# Fitting a minibinder to an ABC transporter

How does a small protein grip a surface where oily side chains sit among charges and glycine-rich loops? Covering nonpolar groups is usually favorable, but any charge or backbone amide buried along with them loses its water and needs a new partner. That is the problem posed by this site on an ABC transporter from Actinomycetota.

The target sequence, which may be a single domain of the protein: MNTDPDVVADGLRAWARGIYPLEAGVELLIRSCGGRFASSGMPWVQPGEDPGWWWVDVDQLSADNFAALSGGETRILSIAAALLGGTPVNLYDAIPGLDRDHAQLVLAALAHACGSHEHRGALVPDPEGRYRAVDGTRMRIRRLGSLYPWPRAE

The starting minibinder, 68 residues long: MKLRRRPKGKITLRDFKNQAESILRNYGLYNPELLKEVVKEFKEVRKKDDGYIDSKEFVEDFIERRLR

Predicted structure:
């Protein structure tokens, strides 16, 4: 049963929302290998109770389901599984074998998992800010940006 | 399975605490007492409502109330 990949991806993102490492693991599945690993055909991609809702069964992200995959694919899936709170991954084994595109995605995933995309600096004056200094001056929090942003889709 | 629930159904207290610490550090506001306070508020809300709680929004709302 094949569902529109964009619908599946949206459901997985909604499921992961609010927990940085889960968000990172889902993005890694969606962005790697043309999105194949975030498709409805995968044993770890499960439909929710309601239409349009999807979740990752991390118990299915395991070596038993990787037998037909390349070494690079296995490495990316093992890293995604660890981010999603599943089977741990040995970084010594997984990292050196990543090609450049997958390495870029893994770096972005780690930067996301630590919440760096939402790192904030000091409060600065801003007439439209939500916060107030002791003297009543309106303030906003300066945003720093992600340490390693997800690559842009072209 | 509900779309906003993980396999365990809810965000665990451990998940929340780890996420909250990360957010507080990102805002430059972390100290152990402040973390204890936000965790305490989360526990109280969790007693009243066992549904989905967006941990990021919860912590950011907590921070916003303290920076007014």

All structures and binding outcomes here are computed, and none is measured. Each candidate adds mutations to the best design so far and is compared with it. At the outset, the binder has no reliably predicted position on the target.

## L35F

Does a larger hydrophobic side chain in the binder's second helix help? L35F ranks about the same as the start. Neither version can be placed reliably on the target, so there are no contacts to compare, and leucine stays.

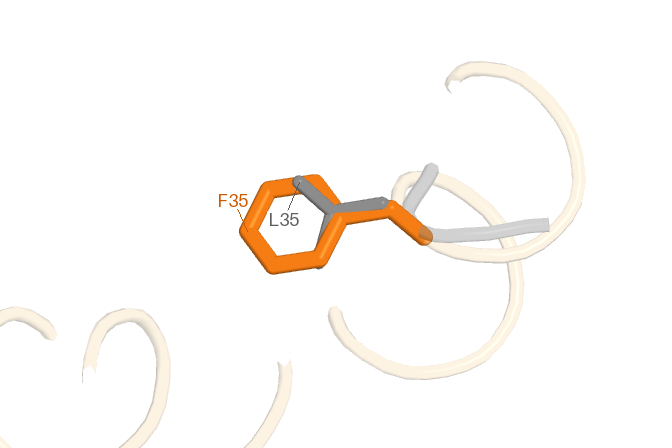
L35F, with no target residue near enough to draw; close-ups show the old side chain in gray, the new one in orange and target residues in blue. Only one of the repeated predictions is pictured each time, with dashes for its possible hydrogen bonds; a bond that most other predictions lack is treated as absent in the text.

## R6E/Y52L

What happens when one binder loop reverses a charge and another trades tyrosine for leucine? The predicted effect of R6E/Y52L is about neutral. The binding mode is still uncertain, and neither mutation is kept.

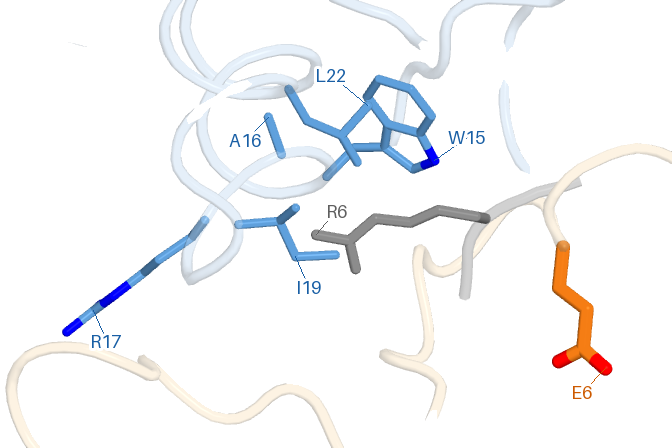
R6E beside target W15, R17 and I19.

## Q19E/L67F

How about an acid in the first helix and an aromatic ring near the binder's C-terminus? Q19E/L67F ranks lower than the start and is dropped. With no dependable pose before or after, contacts cannot explain the decline.

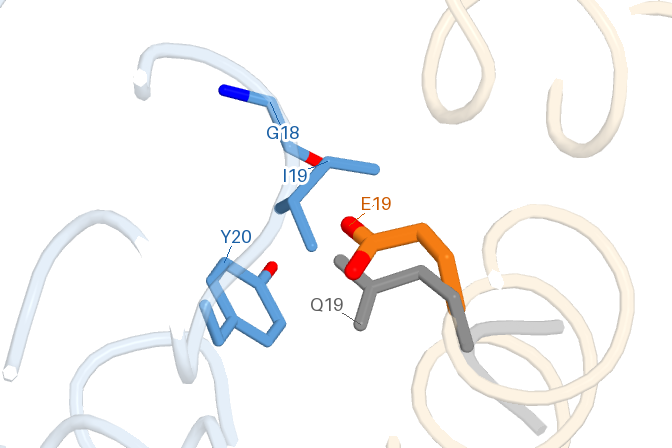
Q19E with target G18, I19 and Y20.

## R6K

Does it matter which positive side chain occupies binder position 6? R6K leaves computed binding essentially unchanged. Exchanging guanidinium for an amine does not settle the pose, and the starting sequence remains the best design so far.

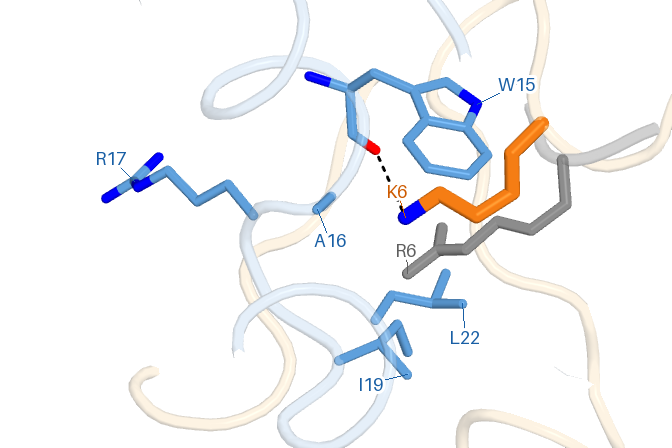
R6K near target W15, R17 and I19.

## D15L/S55F

What if small polar residues in the first and third helices become hydrophobic? With D15L/S55F, computed binding goes up sharply, and the binder now takes a well-defined position. Its L15 rests against target I19 and P21, while its F55 also meets target I19.

Isoleucine and proline offer hydrocarbon surfaces, which leucine and phenylalanine probably cover better than aspartate and serine can. The mutations arrive together, so their shares of the gain are unknown. Both are carried forward.

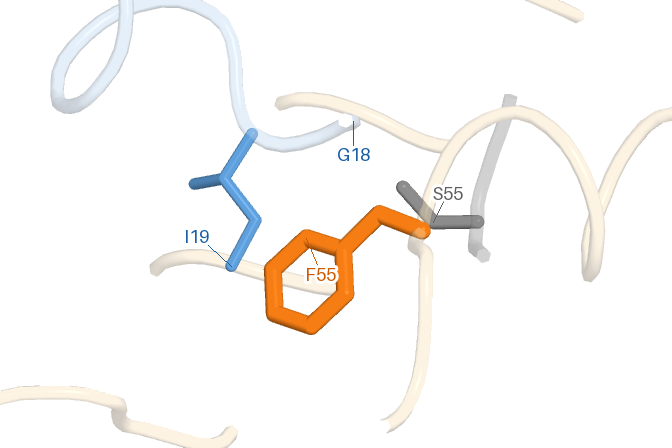
S55F next to target G18 and I19.

## Y52E/K56Y

Can the binder give up a loop tyrosine for an acid while gaining a tyrosine in the third helix? Y52E/K56Y ranks far lower and is discarded. Binder Y52 lies against target R17 and hydrogen-bonds to its backbone, whereas E52 finds no lasting partner.

Binder K56 makes a backbone-to-backbone hydrogen bond with target G18 and a salt bridge with E118, though it also sits near the positive R143. Y56 engages target R120 instead. Lost contacts at either position could account for the fall.

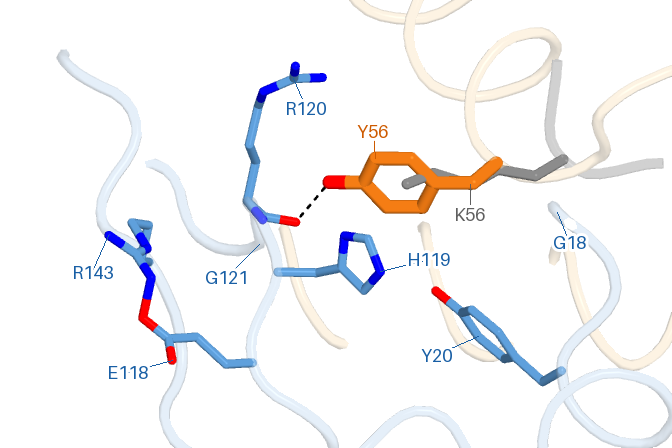
K56Y among target G18, E118, R120 and R143.

## Y52D/F55G

What comes of replacing two aromatic residues with aspartate and glycine? The predicted effect of Y52D/F55G is strongly negative, and the binder no longer has a clear pose. The pair removes the rings that cover target R17 and I19, and glycine may also loosen the third helix. Both aromatics stay.

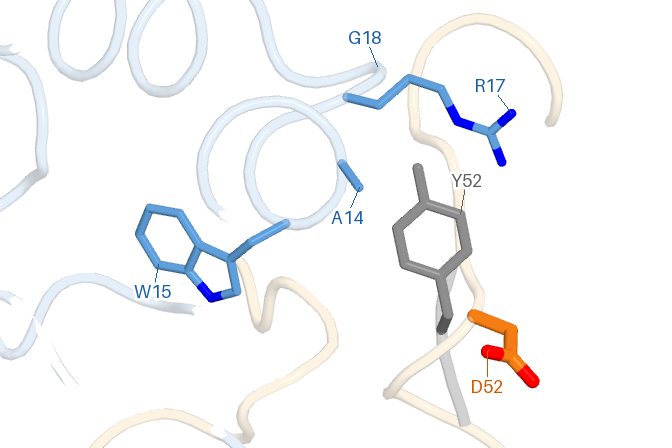
Y52D with target A14, W15, R17 and G18.

## N26A/K56L

Would nonpolar side chains suit binder positions 26 and 56? Computed binding goes down steeply with N26A/K56L, so it is not kept. In the first helix, N26 only grazes the target around G115 and E118 to R120, and A26 just brushes R120.

The contacts change more at position 56, where leucine loses both the salt bridge to target E118 and the backbone hydrogen bond to G18. That is a plausible cause, although N26A may contribute.

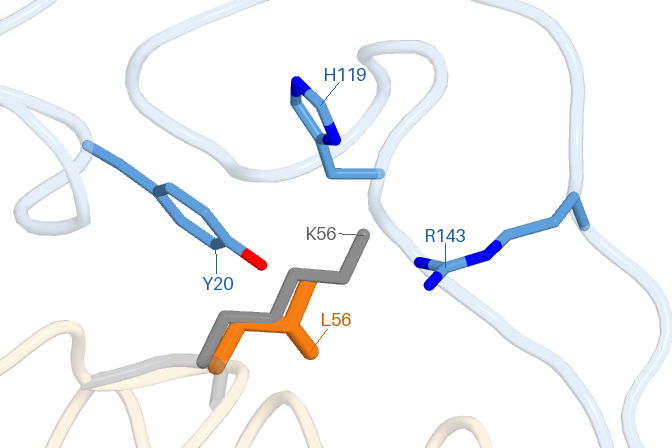
K56L near target Y20, H119 and R143, with the old binder superimposed on the new pose.

## Q19Y/N26H

Can rings stand in for two amides on the first helix? Q19Y/N26H ranks much lower, leaves the binder's placement uncertain and is set aside. Binder Q19 hydrogen-bonds to the backbone of target G18 and Y20 while nestling against I19 and Y20. A slim amide can both donate and accept hydrogen bonds there, an arrangement that tyrosine probably cannot copy. The histidine's part is unresolved.

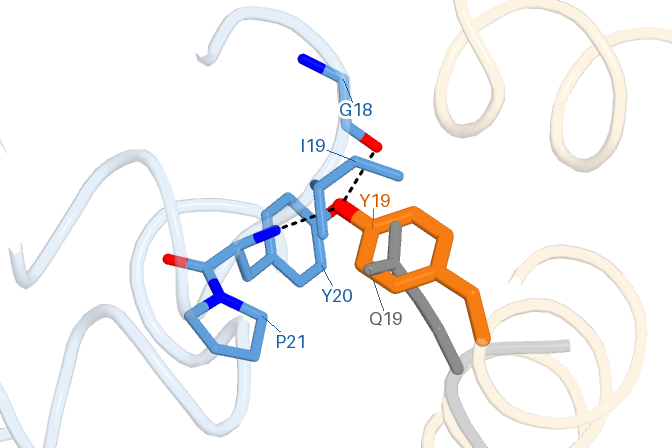
Q19Y beside target G18, I19, Y20 and P21.

## V38L/Y52D

What does a leucine in the second helix do alongside an aspartate at position 52? V38L/Y52D has a negative predicted effect and is not adopted. Binder position 38 makes no steady contact with either side chain, and D52 gives up the tyrosine's hold on target R17. The binder shifts, gaining a backbone hydrogen bond from its F55 to target G18 but losing the contact between its I11 and target L22.

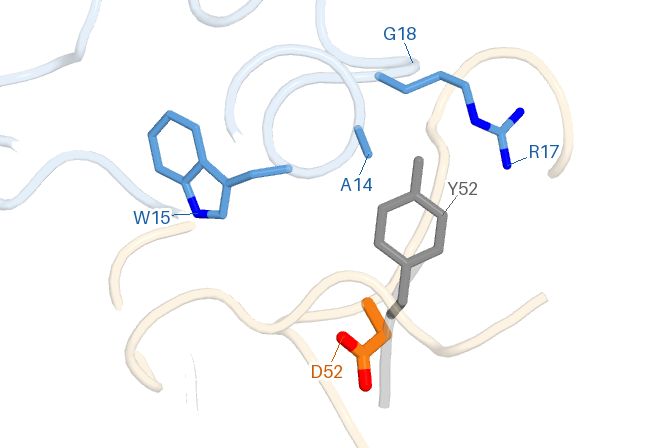
Y52D near target W15, R17 and G18.

## S22N/D49S

How does the design respond to an amide in the first helix and one less acid in a loop? S22N/D49S ranks higher and becomes the best design so far. Binder N22 hydrogen-bonds to the backbone of target C114, just as serine does, and position 49 has no persistent partner in either form. Better bond geometry or the reduced negative charge might help, but the contacts do not explain the gain.

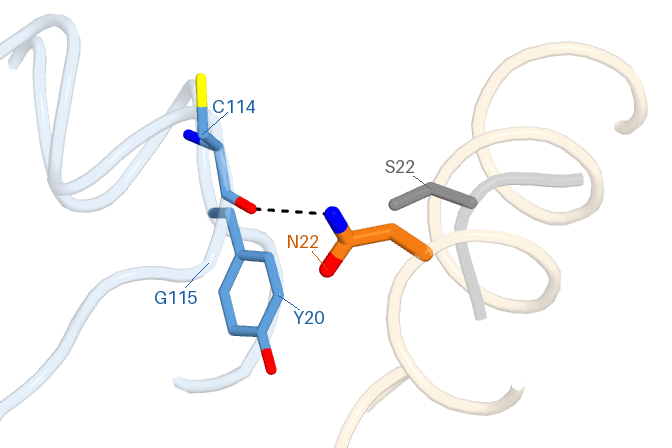
S22N with target Y20, C114 and G115.

## G9R

What happens when a glycine in the binder's N-terminal loop becomes arginine? Computed binding goes up with G9R, and the mutation is kept. Where glycine has no steady contact, R9 hydrogen-bonds to the backbone of target W15 and R17 and lies against W15 and I19.

Arginine seems to suit this spot because its hydrocarbon stem can cover nonpolar surface while its tip donates to carbonyl oxygens. Other contacts adjust too: the backbone of binder K8 bonds to target W15, and binder Y52 reaches target W53, while binder I11 leaves target L22.

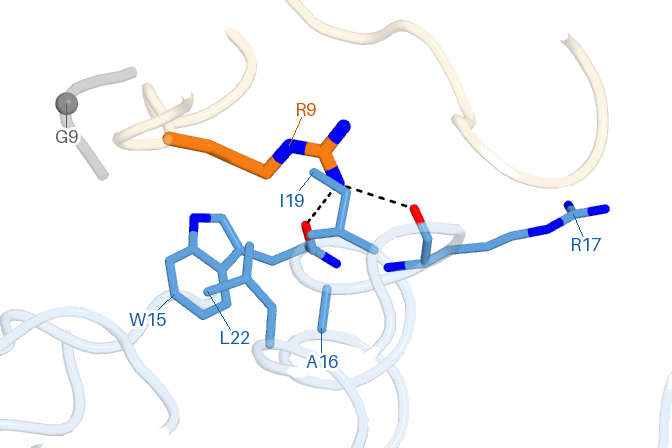
G9R beside target W15, R17 and I19, with the old binder overlaid on the new pose.

## R5K/E44K

Do lysines at binder positions 5 and 44 make a difference? R5K/E44K ranks about level with the best design so far, which stays in place. The salt bridge from binder R5 to target E49 becomes a simple packing contact, and position 44, in the second helix, has no steady partner either way. This suggests that the bridge is not essential, unless the two mutations offset each other.

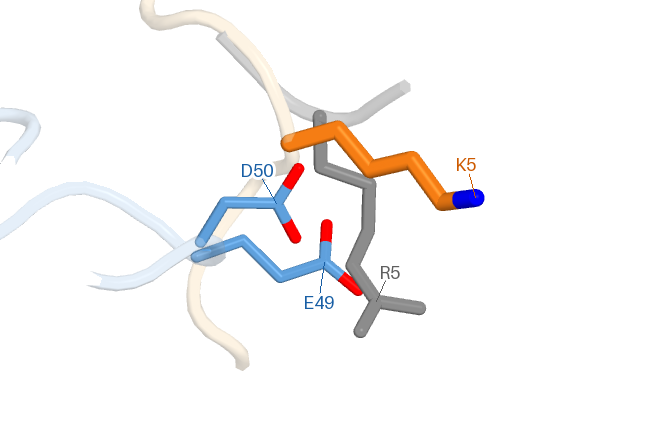
R5K with target E49 and D50.

## K56H/L67F

What about histidine in the third helix together with phenylalanine near the C-terminus? The predicted effect of K56H/L67F is roughly neutral, and neither is retained. Binder H56 preserves the backbone bond to target G18 and the packing against Y20, and adds a hydrogen bond to Y20. Meanwhile, binder L67 sits against target L123 and Y131, but F67 only skims Y131 and R132. A gain and a loss may cancel, or both may be minor.

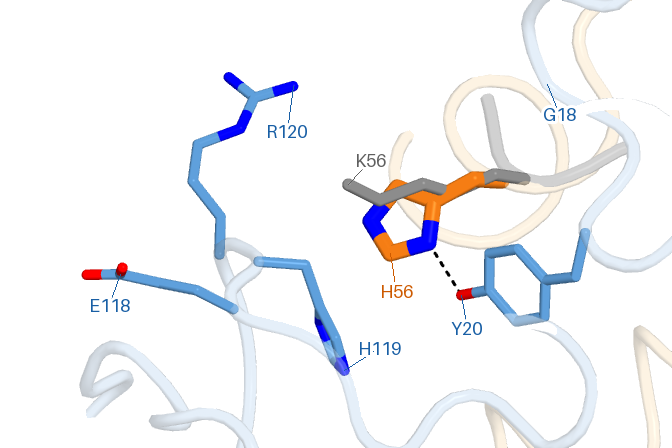
K56H among target G18, Y20, E118 and R120.

## R9W

Could tryptophan, another large side chain, serve at binder position 9? R9W ranks lower, so arginine stays. W9 makes no lasting contact, and the binder also loses the K8 backbone bond to target W15 and the packing of its P7 and Y52 against target W53. Since arginine outranks both glycine and tryptophan, flexible reach and hydrogen bonding probably matter more here than bulk.

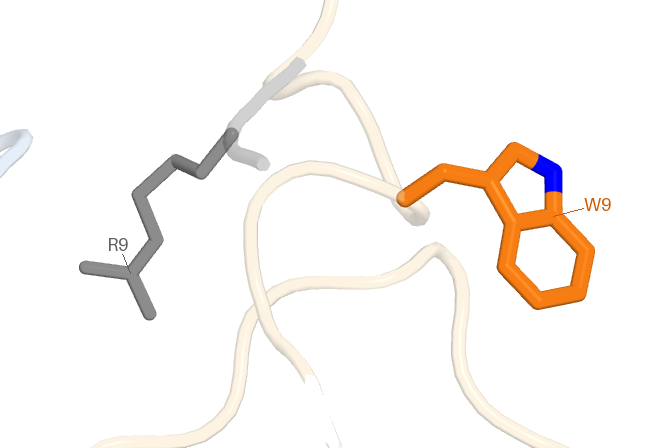
R9W, with the old binder laid onto the new pose and no target residue close enough to draw.

## Y27K/Y52D

What if two binder tyrosines become oppositely charged residues? Computed binding goes down for Y27K/Y52D, and the pair is dropped. In the first helix, Y27 lies across target R120, G121 and L123. K27 loses that packing and brings a positive charge near target R143, while D52 loses the contacts with target W15 and W53. The pose shifts, and binder F55 no longer makes its backbone bond to target G18.

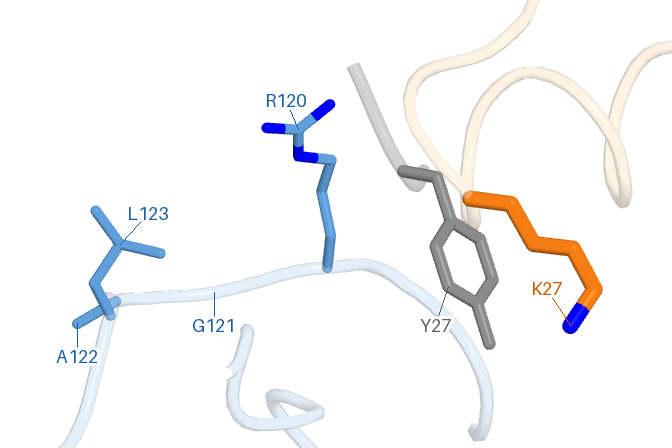
Y27K beside target R120, G121, A122 and L123.

## Y52D

What does aspartate at binder position 52 do by itself? Y52D ranks about the same and is not kept. The ring's contacts with target W15 and W53 disappear, as do some contacts with G18. The binder's N-terminal loop may compensate, with its R6 settling against target W15 and its R5 backbone bonding to target W53.

This points to Y27K as the likely source of the previous loss, alone or in combination with Y52D. It says less about the earlier pairs containing Y52D, which lack R9.

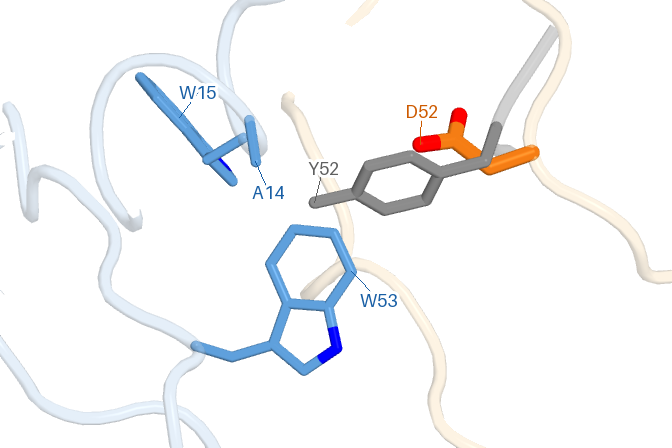
Y52D with target A14, W15 and W53.

## The design with G9R/D15L/S22N/D49S/S55F

The best design overall is the one reached with G9R. It carries five mutations, ranks far higher than the start and has a confidently predicted interface.

Its sequence: MKLRRRPKRKITLRLFKNQAENILRNYGLYNPELLKEVVKEFKEVRKKSDGYIDFKEFVEDFIERRLR

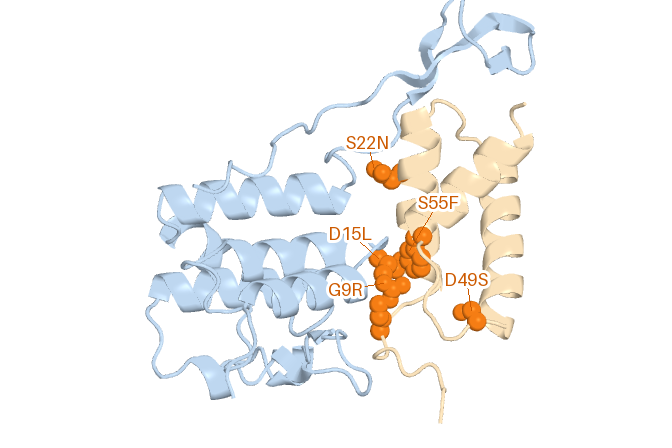
The final complex, with the target in pale blue, the binder in pale orange and the side chains of G9R/D15L/S22N/D49S/S55F as orange spheres.

## What this target wants from a binder

The predictions favor a binder that covers the target's W15 to P21 stretch while hydrogen-bonding to its backbone. Hydrophobic side chains at binder positions 15 and 55, around target I19, together bring the largest gain. Position 9 favors arginine, a long and flexible donor. Binder Q19 and the backbones of positions 55 and 56 bond to target G18. Lysine and histidine at 56 both preserve that bond, whereas tyrosine and leucine lose it in pairs that rank far lower.

Around this center, the modelled interface uses a small polar residue at binder position 22 for the backbone of target C114, and binder Y27 and L67 to cover target L123. Binder D54, E57 and E64 form salt bridges with target R17 or R120, though no candidate tests them. Positions 5 and 52 appear more tolerant once R9 is present.

The predictions argue against glycine or tryptophan at binder position 9 and probably against lysine at 27. On the weaker evidence of paired mutations, they also discourage replacing the amide at 19 or stripping the ring from 55.